Side-chain replacements in a nanobody against an HPr domain-containing protein

The target is an HPr domain-containing protein from Candidatus Pacearchaeota: MSNNFYERTVTINDPEGIHERPSGAIALLAREYLGRVELDYEGMTVNAKNDMFVQSLGGLYEHSITVRVSPEHDKAQKTLDKLTELISSEEMTSSSTLLLTANQVLRSN

The starting nanobody, numbered sequentially along its chain: QVQLQESGGGLVQAGGSLRLSCAASGNREDIALLGWYRQAPGKEREFVAAINRAGKTRYADSVKGRFTISRDNAKNTVYLQMNSLKPEDTAVYYCASLVREYWGQGTQVTVSS

The predicted pose of the binder on its target:
């Protein structure tokens, strides 16, 4: 069986970091992909579909975080793109960011 | 599949100590990051501490300096040493695999004044 995956490392650009509300938005996007979606922050890898686990990482402003999506197929790249765009946003919980996240979820269906 | 079994909960007086254990089984990757969460009556479940296989740790601010998480990779067991316990630490403590969302059954910790 293939262990192929997509991953990308991005900078957390929101000055408030990955707190409760961004964790919810990340988990919502991650649940769109039926396979595995993981966040790796400072050597700790969590299931990105669980907002409590994402929040527990305590991702800080200007720190790097890696998004990993597996197995590889065409929807995996889209999921990676959406998550990295959200996490690198300067206002992850802004009204426009949350609206874009909701639109992406609706379109994926 | 991951299985997690907590033990070591009980009743302890404020200022006392207690040590929780969580025996884990499962794929090496699935139990790479293990942790403790707790839930007090009427409150949401909250993060306490986590440890990866290399021994790197993370703690909630409310327990730093009082709680220590450790693991024995040979036994796949994670420990939570809880010192200087306060009544506010009263909760059901859950062991979790954070890589693949699995939860133990929970163990009650009650800290009396």
């Amino acid at each position: 069986m293939s262990n192929n995956f997509y991953e990308r490392t991005v900078t957390i650009n929101d000055p408030e970091g990955i707190h409760e509300r961004p964790s919810g938005a990340i988990a919502l996007l991650a649940r769109e992909y039926l396979g595995r979606v993981e966040l790796d922050y400072e050597g700790m890898t969590v299931n990105a579909k669980n907002d409590m686990f994402v929040q527990s990482l305590g991702g800080l402003y200007e720190h790097s975080i890696t998004v990993r999506v597996s197995p590889e197929h065409d929807k995996a790249q889209k999921t990676l793109d959406k998550l990295t765009e959200l996490i690198s946003s300067e206002e992850m919980t802004s009204s426009s960011t949350l609206l874009l996240t909701a639109n992406q979820v609706l379109r994926s269906n | 599949q991951v299985q997690l079994q907590e033990s070591g909960g009980g009743l302890v007086q404020a200022g006392g100590s207690l040590r929780l254990s969580c025996a884990a089984s499962g794929n090496r990757e699935d139990i790479a990051l293990l942790g403790w969460y707790r839930q007090a009556p009427g409150k949401e479940r909250e993060f306490v501490a986590a440890i990866n296989r290399a021994g790197k740790t993370r703690y909630a601010d409310s327990v730093k300096g009082r709680f220590t998480i450790s693991r024995d990779n040979a036994k796949n067991t994670v420990y939570l040493q809880m010192n200087s316990l306060k009544p506010e630490d009263t909760a059901v403590y859950y062991c979790a695999s954070l890589v693949r969302e699995y939860w133990g059954q929970g163990t009650q910790v009650t800290v009396s004044s």

All structures and changes in binding described here are computed predictions, unconfirmed by measurement.

What happens with serine in place of Ala50 and tyrosine in place of Leu98? The binder's Ala50, in CDR2, grazes target Met44. Its Leu98, in CDR3, rests against target Val46 and Phe53 and forms a backbone-to-backbone hydrogen bond with target Asn47.

Prediction: The pair scores far below the starting design, which remains the running best. No reliable pose emerges. Both replacements add a hydroxyl near nonpolar side chains, but their effects cannot be separated.

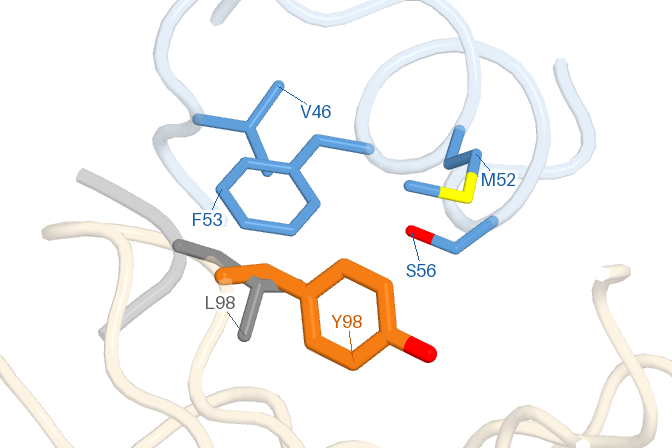
Tyrosine in place of Leu98 near target Val46, Met52, Phe53 and Ser56, with the old side chain gray, the new one orange and the target's residues blue. Only one of the repeated predictions is pictured each time, with dashes for its possible hydrogen bonds; the description keeps to bonds found in a majority of the models.

How does the design fare with lysine in place of Arg58 and glycine in place of Val99? Arg58, in CDR2, lies against target Met44, Ser56 and Leu57, hydrogen-bonding to the backbone of the latter two. Val99, in CDR3, skims target Glu38, Thr45, Val46 and Asn47.

Prediction: This variant scores above the starting design and becomes the running best, so both replacements carry forward. Lys58 keeps the packing on Met44 and Leu57 without the hydrogen bonds, and Gly99 stays in marginal contact. The contacts do not explain the gain, and either replacement could be responsible.

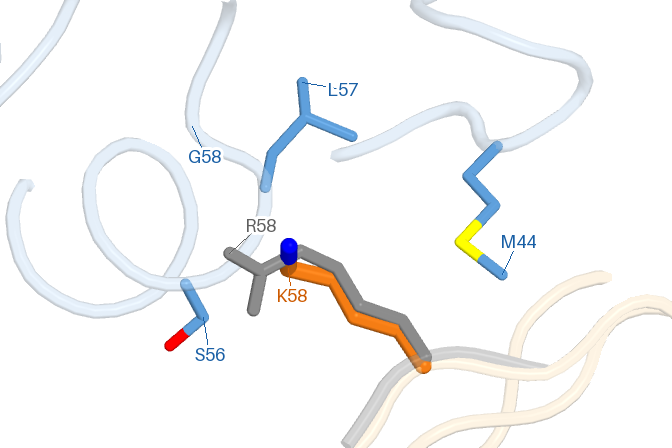
Lysine in place of Arg58, with target Met44, Ser56, Leu57 and Gly58.

What about lysine in place of Asn52 and isoleucine in place of Gly99? Asn52, in CDR2, hydrogen-bonds to the backbone of Gly43 in a target loop, while Gly99 only brushes the target's strands.

Prediction: The step scores far below the running best and yields no trustworthy pose. Lysine may be too long to reproduce asparagine's hydrogen bond, or branched isoleucine may constrain CDR3.

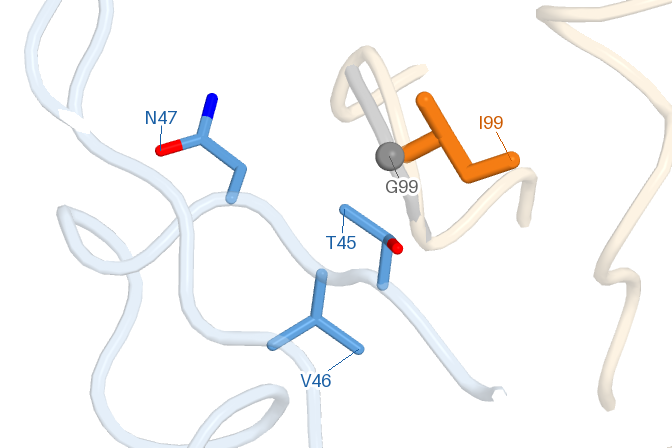
Isoleucine in place of Gly99, with target Thr45, Val46 and Asn47.

Suppose we put arginine in place of Lys56: what follows? This CDR2 lysine hydrogen-bonds to the backbone of target Glu42 and leans on that residue and Met44.

Prediction: Although the charge is unchanged, the variant scores far below the running best. Arg56 keeps those contacts and adds a salt bridge with Glu42. Elsewhere, target Arg36 loses both a salt bridge with binder Asp30 and its packing with binder Arg100. The local gain may come at the expense of the wider fit.

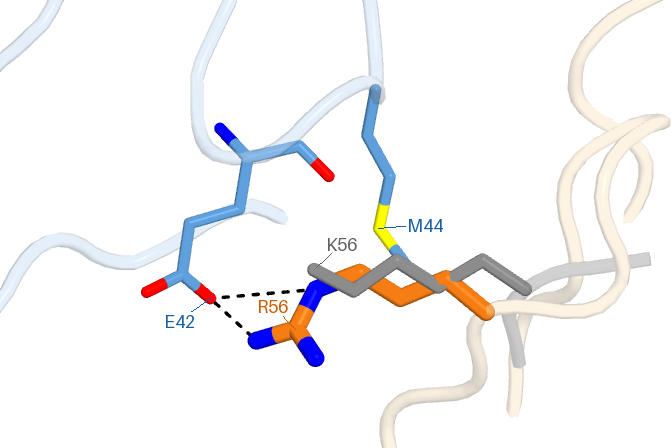
Arginine in place of Lys56, with target Glu42 and Met44.

Where do tyrosine in place of Leu33 and arginine in place of Glu101 take us? Leu33, in CDR1, sits against target Met44. Glu101, in CDR3, hydrogen-bonds to target Asn50 and touches both Asn50 and Phe53.

Prediction: They score far below the running best, and the complex cannot be placed with confidence. Added bulk at position 33 and reversed charge at 101 are both plausible causes.

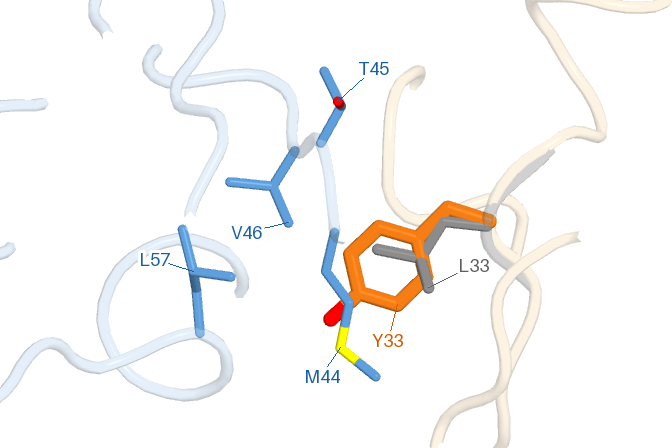
Tyrosine in place of Leu33, overlaid on the earlier pose, with target Met44, Thr45, Val46 and Leu57.

What does glutamine in place of Gly99 do? The glycine makes only glancing contact with target Glu38, Thr45, Val46 and Asn47.

Prediction: It scores about level with the running best, which keeps its glycine. Gln99 settles against Thr45 without a clear benefit. There seems to be room here for a flexible side chain, so size alone is unlikely to explain the earlier result involving isoleucine.

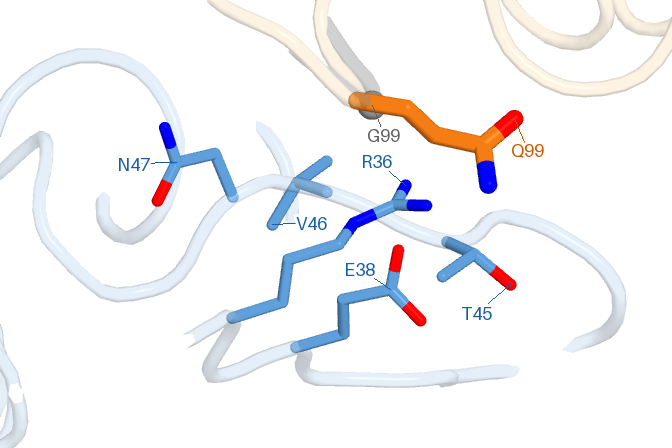
Glutamine in place of Gly99, with target Arg36, Glu38, Thr45, Val46 and Asn47.

How about proline in place of Lys58 with phenylalanine in place of Leu98? Lys58 lies along target Met44 and Leu57. Leu98 bridges target Val46, on a strand, and Phe53, on a helix, while its backbone pairs with Asn47.

Prediction: The result is roughly a tie with the running best, and neither replacement is kept. The pose shifts, with Pro58 meeting target Ser56 and Gly58, and Phe98 meeting Phe53 and Ser56. Binder Phe47 gains target Met52 and Gln55, and binder Ala50 gains Ser56. Lost are the hydrogen bonds to target Glu42, Gly43 and Asn47 and the salt bridge from binder Asp30. More packing around the helix apparently offsets the missing polar contacts.

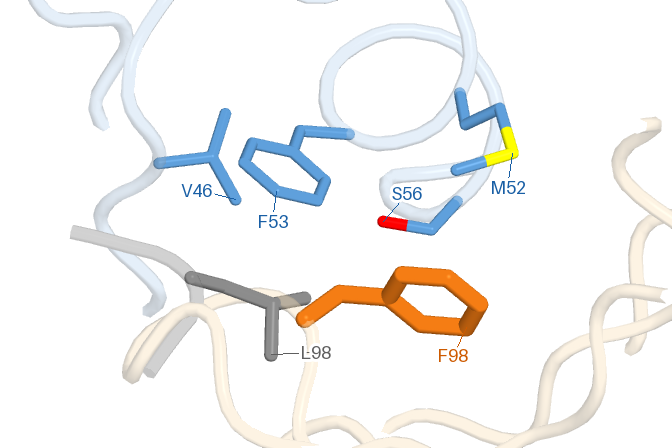
Phenylalanine in place of Leu98, with target Val46, Met52, Phe53 and Ser56.

What comes of serine in place of Ala50 and glutamine in place of Arg100? Ala50 hardly reaches target Met44. Arg100, in CDR3, packs against target Arg36, bringing two positive charges close together.

Prediction: This combination scores far below the running best. Ser50 still grazes Met44 and Gln100 still touches Arg36, while binder Tyr37 loses its contact with target Met52. Removing a like-charge pairing might be expected to help, and these small contact changes leave the size of the drop unexplained.

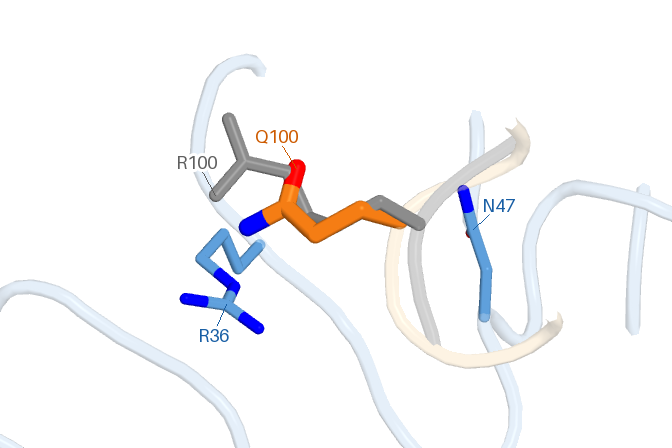
Glutamine in place of Arg100, with target Arg36 and Asn47.

What is the effect of valine in place of Leu98? The leucine nestles against target Val46 and Phe53, beside its backbone hydrogen bond to Asn47.

Prediction: Valine scores far below the running best, with no dependable pose. Both residues are hydrophobic, but valine is shorter and branches nearer the backbone, so it probably cannot span the same gap between strand and helix.

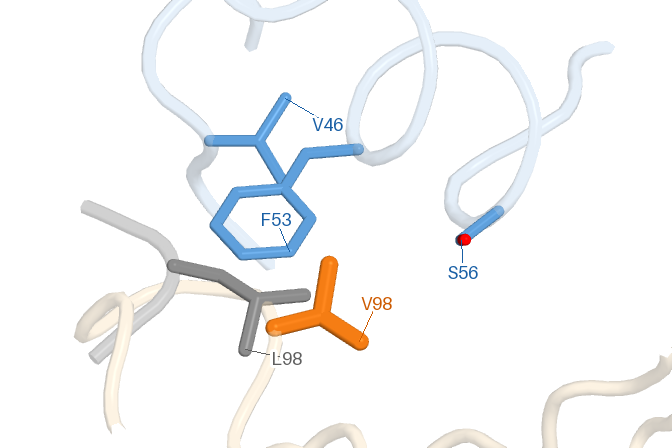
Valine in place of Leu98, with target Val46, Phe53 and Ser56.

And phenylalanine in place of Leu33? The leucine's partner is Met44, on a target strand.

Prediction: The variant scores below the running best. Phe33 reaches Val46 as well as Met44, and binder Lys56 gains a salt bridge with target Glu42, but binder Asp30 loses its bridge to target Arg36. The ring may nudge the nanobody out of its preferred seat, echoing the exchange of salt bridges seen with Arg56.

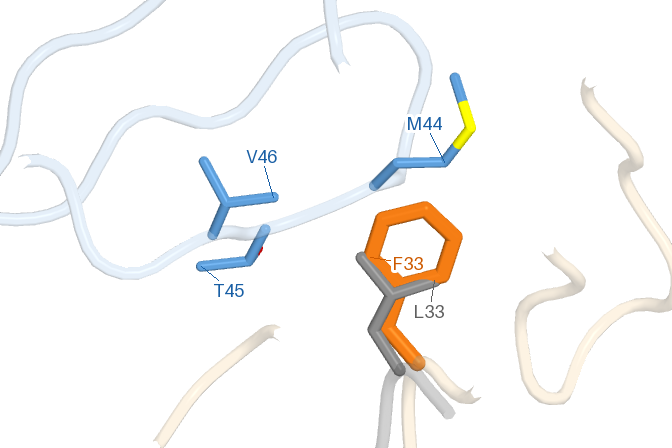
Phenylalanine in place of Leu33, with target Met44, Thr45 and Val46.

What should we expect from lysine in place of Arg100 and methionine in place of Glu101? Arg100 lies against target Arg36, and Glu101 touches target Asn50 and Phe53, hydrogen-bonding to the asparagine.

Prediction: Together they score far below the running best, and the pose is uncertain. Lysine preserves the charge at 100, whereas methionine removes the carboxylate at 101. That makes methionine the likelier cause, though this step does not isolate it.

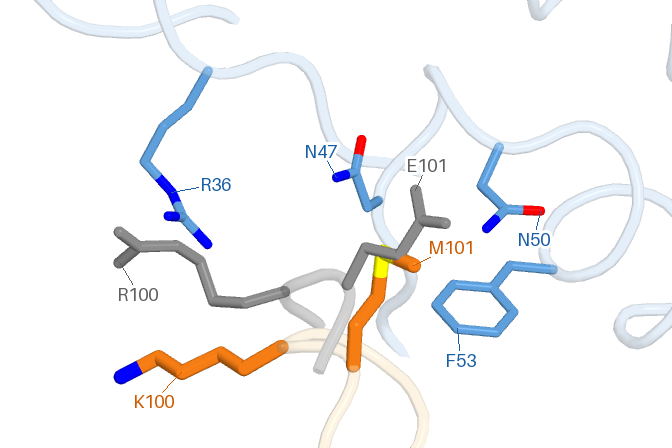
Lysine in place of Arg100 and methionine in place of Glu101, with target Arg36, Asn47, Asn50 and Phe53.

How does tryptophan in place of Leu98 compare? Leucine packs on target Val46 and Phe53 and pairs its backbone with Asn47.

Prediction: Tryptophan scores far below the running best. It retains all those contacts and extends to target Ser56 and Leu57, but binder Arg100 comes away from target Arg36. The large ring may displace CDR3. Leucine seems well sized for this pose, since valine scores far lower and phenylalanine ties only alongside Pro58 in a shifted arrangement.

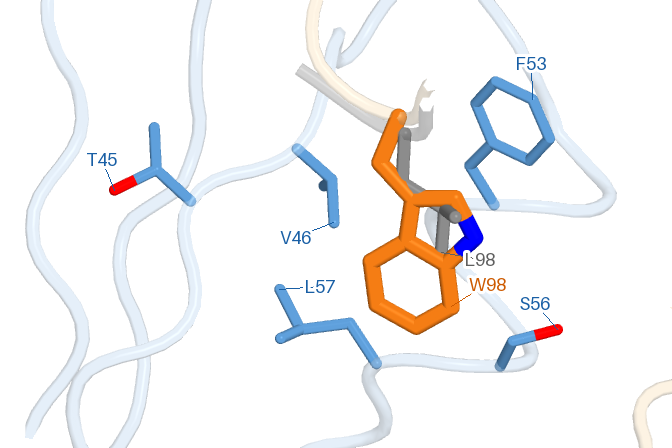
Tryptophan in place of Leu98, with target Thr45, Val46, Phe53, Ser56 and Leu57.

What happens with lysine in place of Glu101? The glutamate hydrogen-bonds to Asn50 in a target loop and rests against it and Phe53.

Prediction: On its own, this replacement scores far below the running best and leaves no credible pose. Lysine cannot accept a hydrogen bond as a carboxylate does, and it adds positive charge beside binder Arg100, already close to target Arg36. A need for an acidic residue would also fit the variants carrying arginine and methionine here.

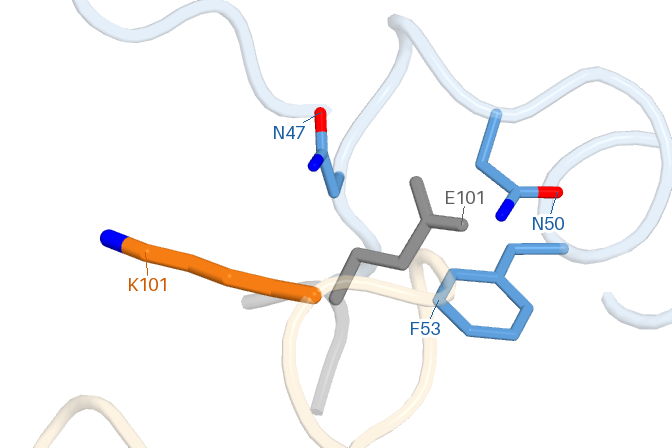
Lysine in place of Glu101, overlaid on the earlier pose, with target Asn47, Asn50 and Phe53.

What if we combine tyrosine in place of Leu33 with threonine in place of Asn52? Leu33 contacts target Met44, and Asn52 hydrogen-bonds to the backbone of target Gly43.

Prediction: Far below the running best is where this pair scores. Tyr33 spreads across Met44, Thr45 and Val46, while Thr52 loses the hydrogen bond and only skims Gly43 and Met44. Binder Tyr37 also parts from target Met52. The ring and the missing bond may both contribute, as phenylalanine alone at 33 already lowers the prediction.

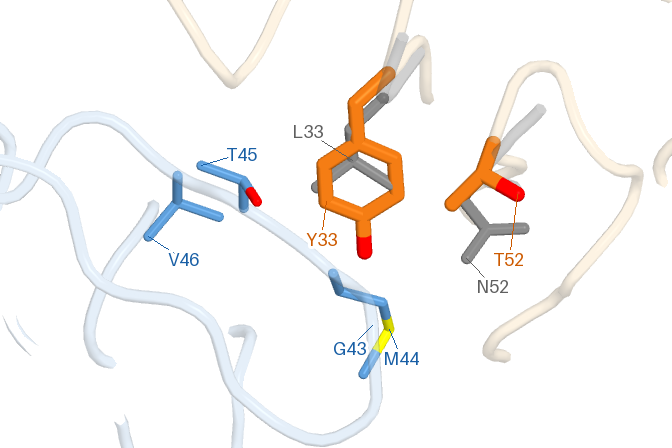
Tyrosine in place of Leu33 and threonine in place of Asn52, with target Gly43, Met44, Thr45 and Val46.

What does aspartate in place of Glu101 bring? Glutamate supplies a hydrogen bond to target Asn50 and packing against Asn50 and Phe53.

Prediction: Aspartate scores above the running best and takes over that role, carrying Lys58 and Gly99 with it. Asp101 preserves the contacts and the negative charge with one less methylene, and neighboring Arg100 gains a salt bridge with target Glu38. The shorter side chain probably lets CDR3 settle where both interactions are possible.

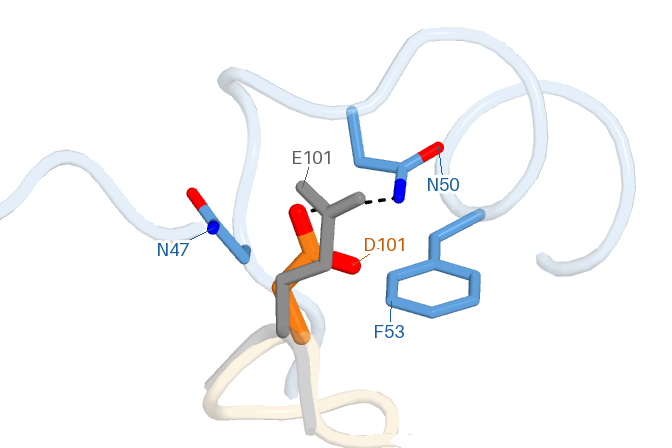
Aspartate in place of Glu101, with target Asn47, Asn50 and Phe53.

How do leucine in place of Ser97 and valine in place of Leu98 fare? Ser97, in CDR3, is just within reach of target Phe53, while Leu98 packs on Phe53 and Val46 and bonds to the backbone of Asn47.

Prediction: They score far below the new running best, without a convincing pose. Valine at 98 had that effect by itself, so we learn little about leucine at 97.

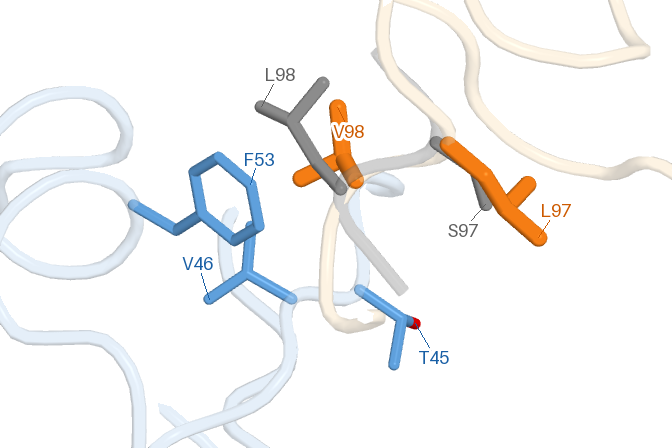
Leucine in place of Ser97 and valine in place of Leu98, overlaid on the earlier pose, with target Thr45, Val46 and Phe53.

What about arginine in place of Ser97? The serine has only a faint contact with target Phe53.

Prediction: Arginine scores far below the running best, and no pose can be trusted. So slight a contact does not account for this. A long, charged side chain may instead disturb the base of CDR3, next to Leu98.

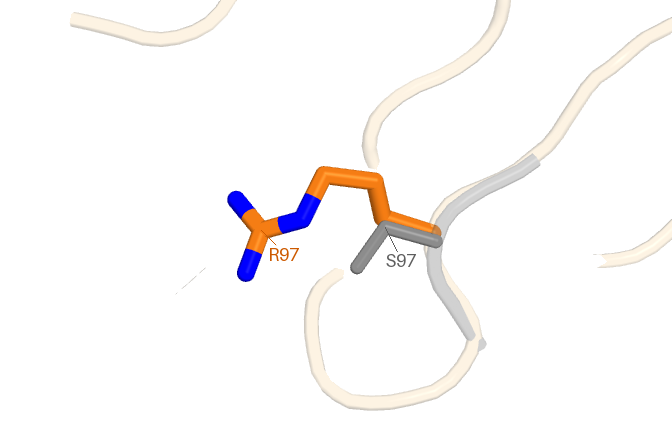
Arginine in place of Ser97, with no target residue near enough to draw.

What follows from proline in place of Arg100? The arginine still lies against target Arg36 and now also forms a salt bridge with target Glu38.

Prediction: With no reliable pose, the variant scores far below the running best. Proline cannot form the salt bridge and restricts the backbone, either of which could unsettle CDR3.

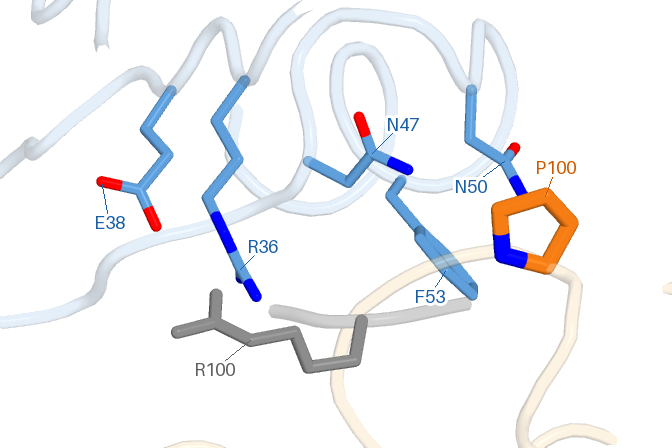
Proline in place of Arg100, overlaid on the earlier pose, with target Arg36, Glu38, Asn47, Asn50 and Phe53.

How does the design respond to phenylalanine in place of Asn52? The asparagine hydrogen-bonds to the backbone of target Gly43.

Prediction: It scores far below the running best, and the placement is again uncertain. Phenylalanine's side chain cannot make that bond. Together with the lysine and threonine variants, which both carried another replacement, this suggests that asparagine's length and amide suit the loop.

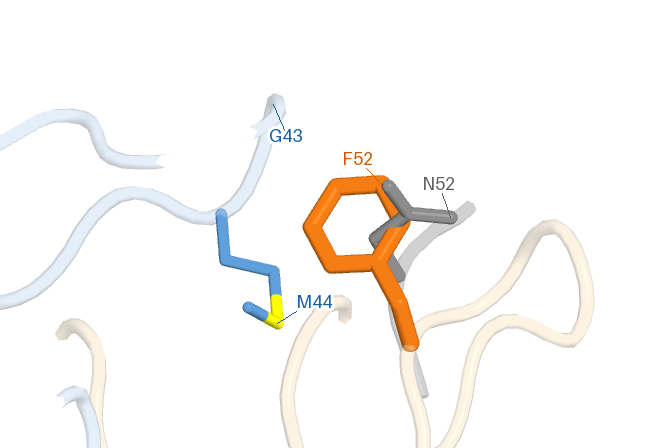
Phenylalanine in place of Asn52, with target Gly43 and Met44.

The best design overall has lysine in place of Arg58, glycine in place of Val99 and aspartate in place of Glu101. It scores above the starting design and has a confidently predicted interface.

Its sequence: QVQLQESGGGLVQAGGSLRLSCAASGNREDIALLGWYRQAPGKEREFVAAINRAGKTKYADSVKGRFTISRDNAKNTVYLQMNSLKPEDTAVYYCASLGRDYWGQGTQVTVSS

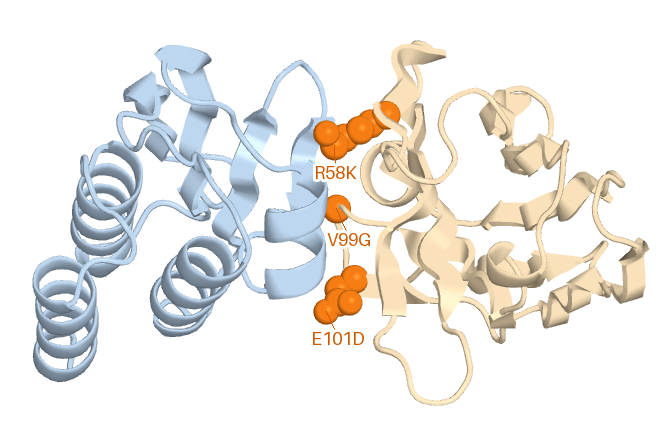
The whole final complex, with the target pale blue, the binder pale orange and the side chains that differ from the start as orange spheres.

What, then, does this target want from a binder? The predictions favor moderately sized side chains against its hydrophobic patch: Leu98 on target Val46 and Phe53, with a backbone bond to Asn47, and Leu33 and Lys58 on target Met44, the lysine also reaching Leu57. The framework residues Tyr37, Arg45, Phe47 and Trp103, none of them varied, cover the target helix at Met52, Phe53 and Ser56.

Around that patch, they favor polar groups of suitable reach: Asn52 and Lys56 for the backbone of target Gly43 and Glu42, a short acidic residue at 101 for target Asn50, and Arg100 for target Glu38, despite nearby Arg36. Position 99 accepts glycine or glutamine about equally.

The predictions argue against rings at 33 or 52, valine or tryptophan at 98, arginine at 56 or 97, proline at 100 and positive charge at 101. Extra contacts at one position often cost contacts elsewhere, so the modelled interface is best judged as a whole.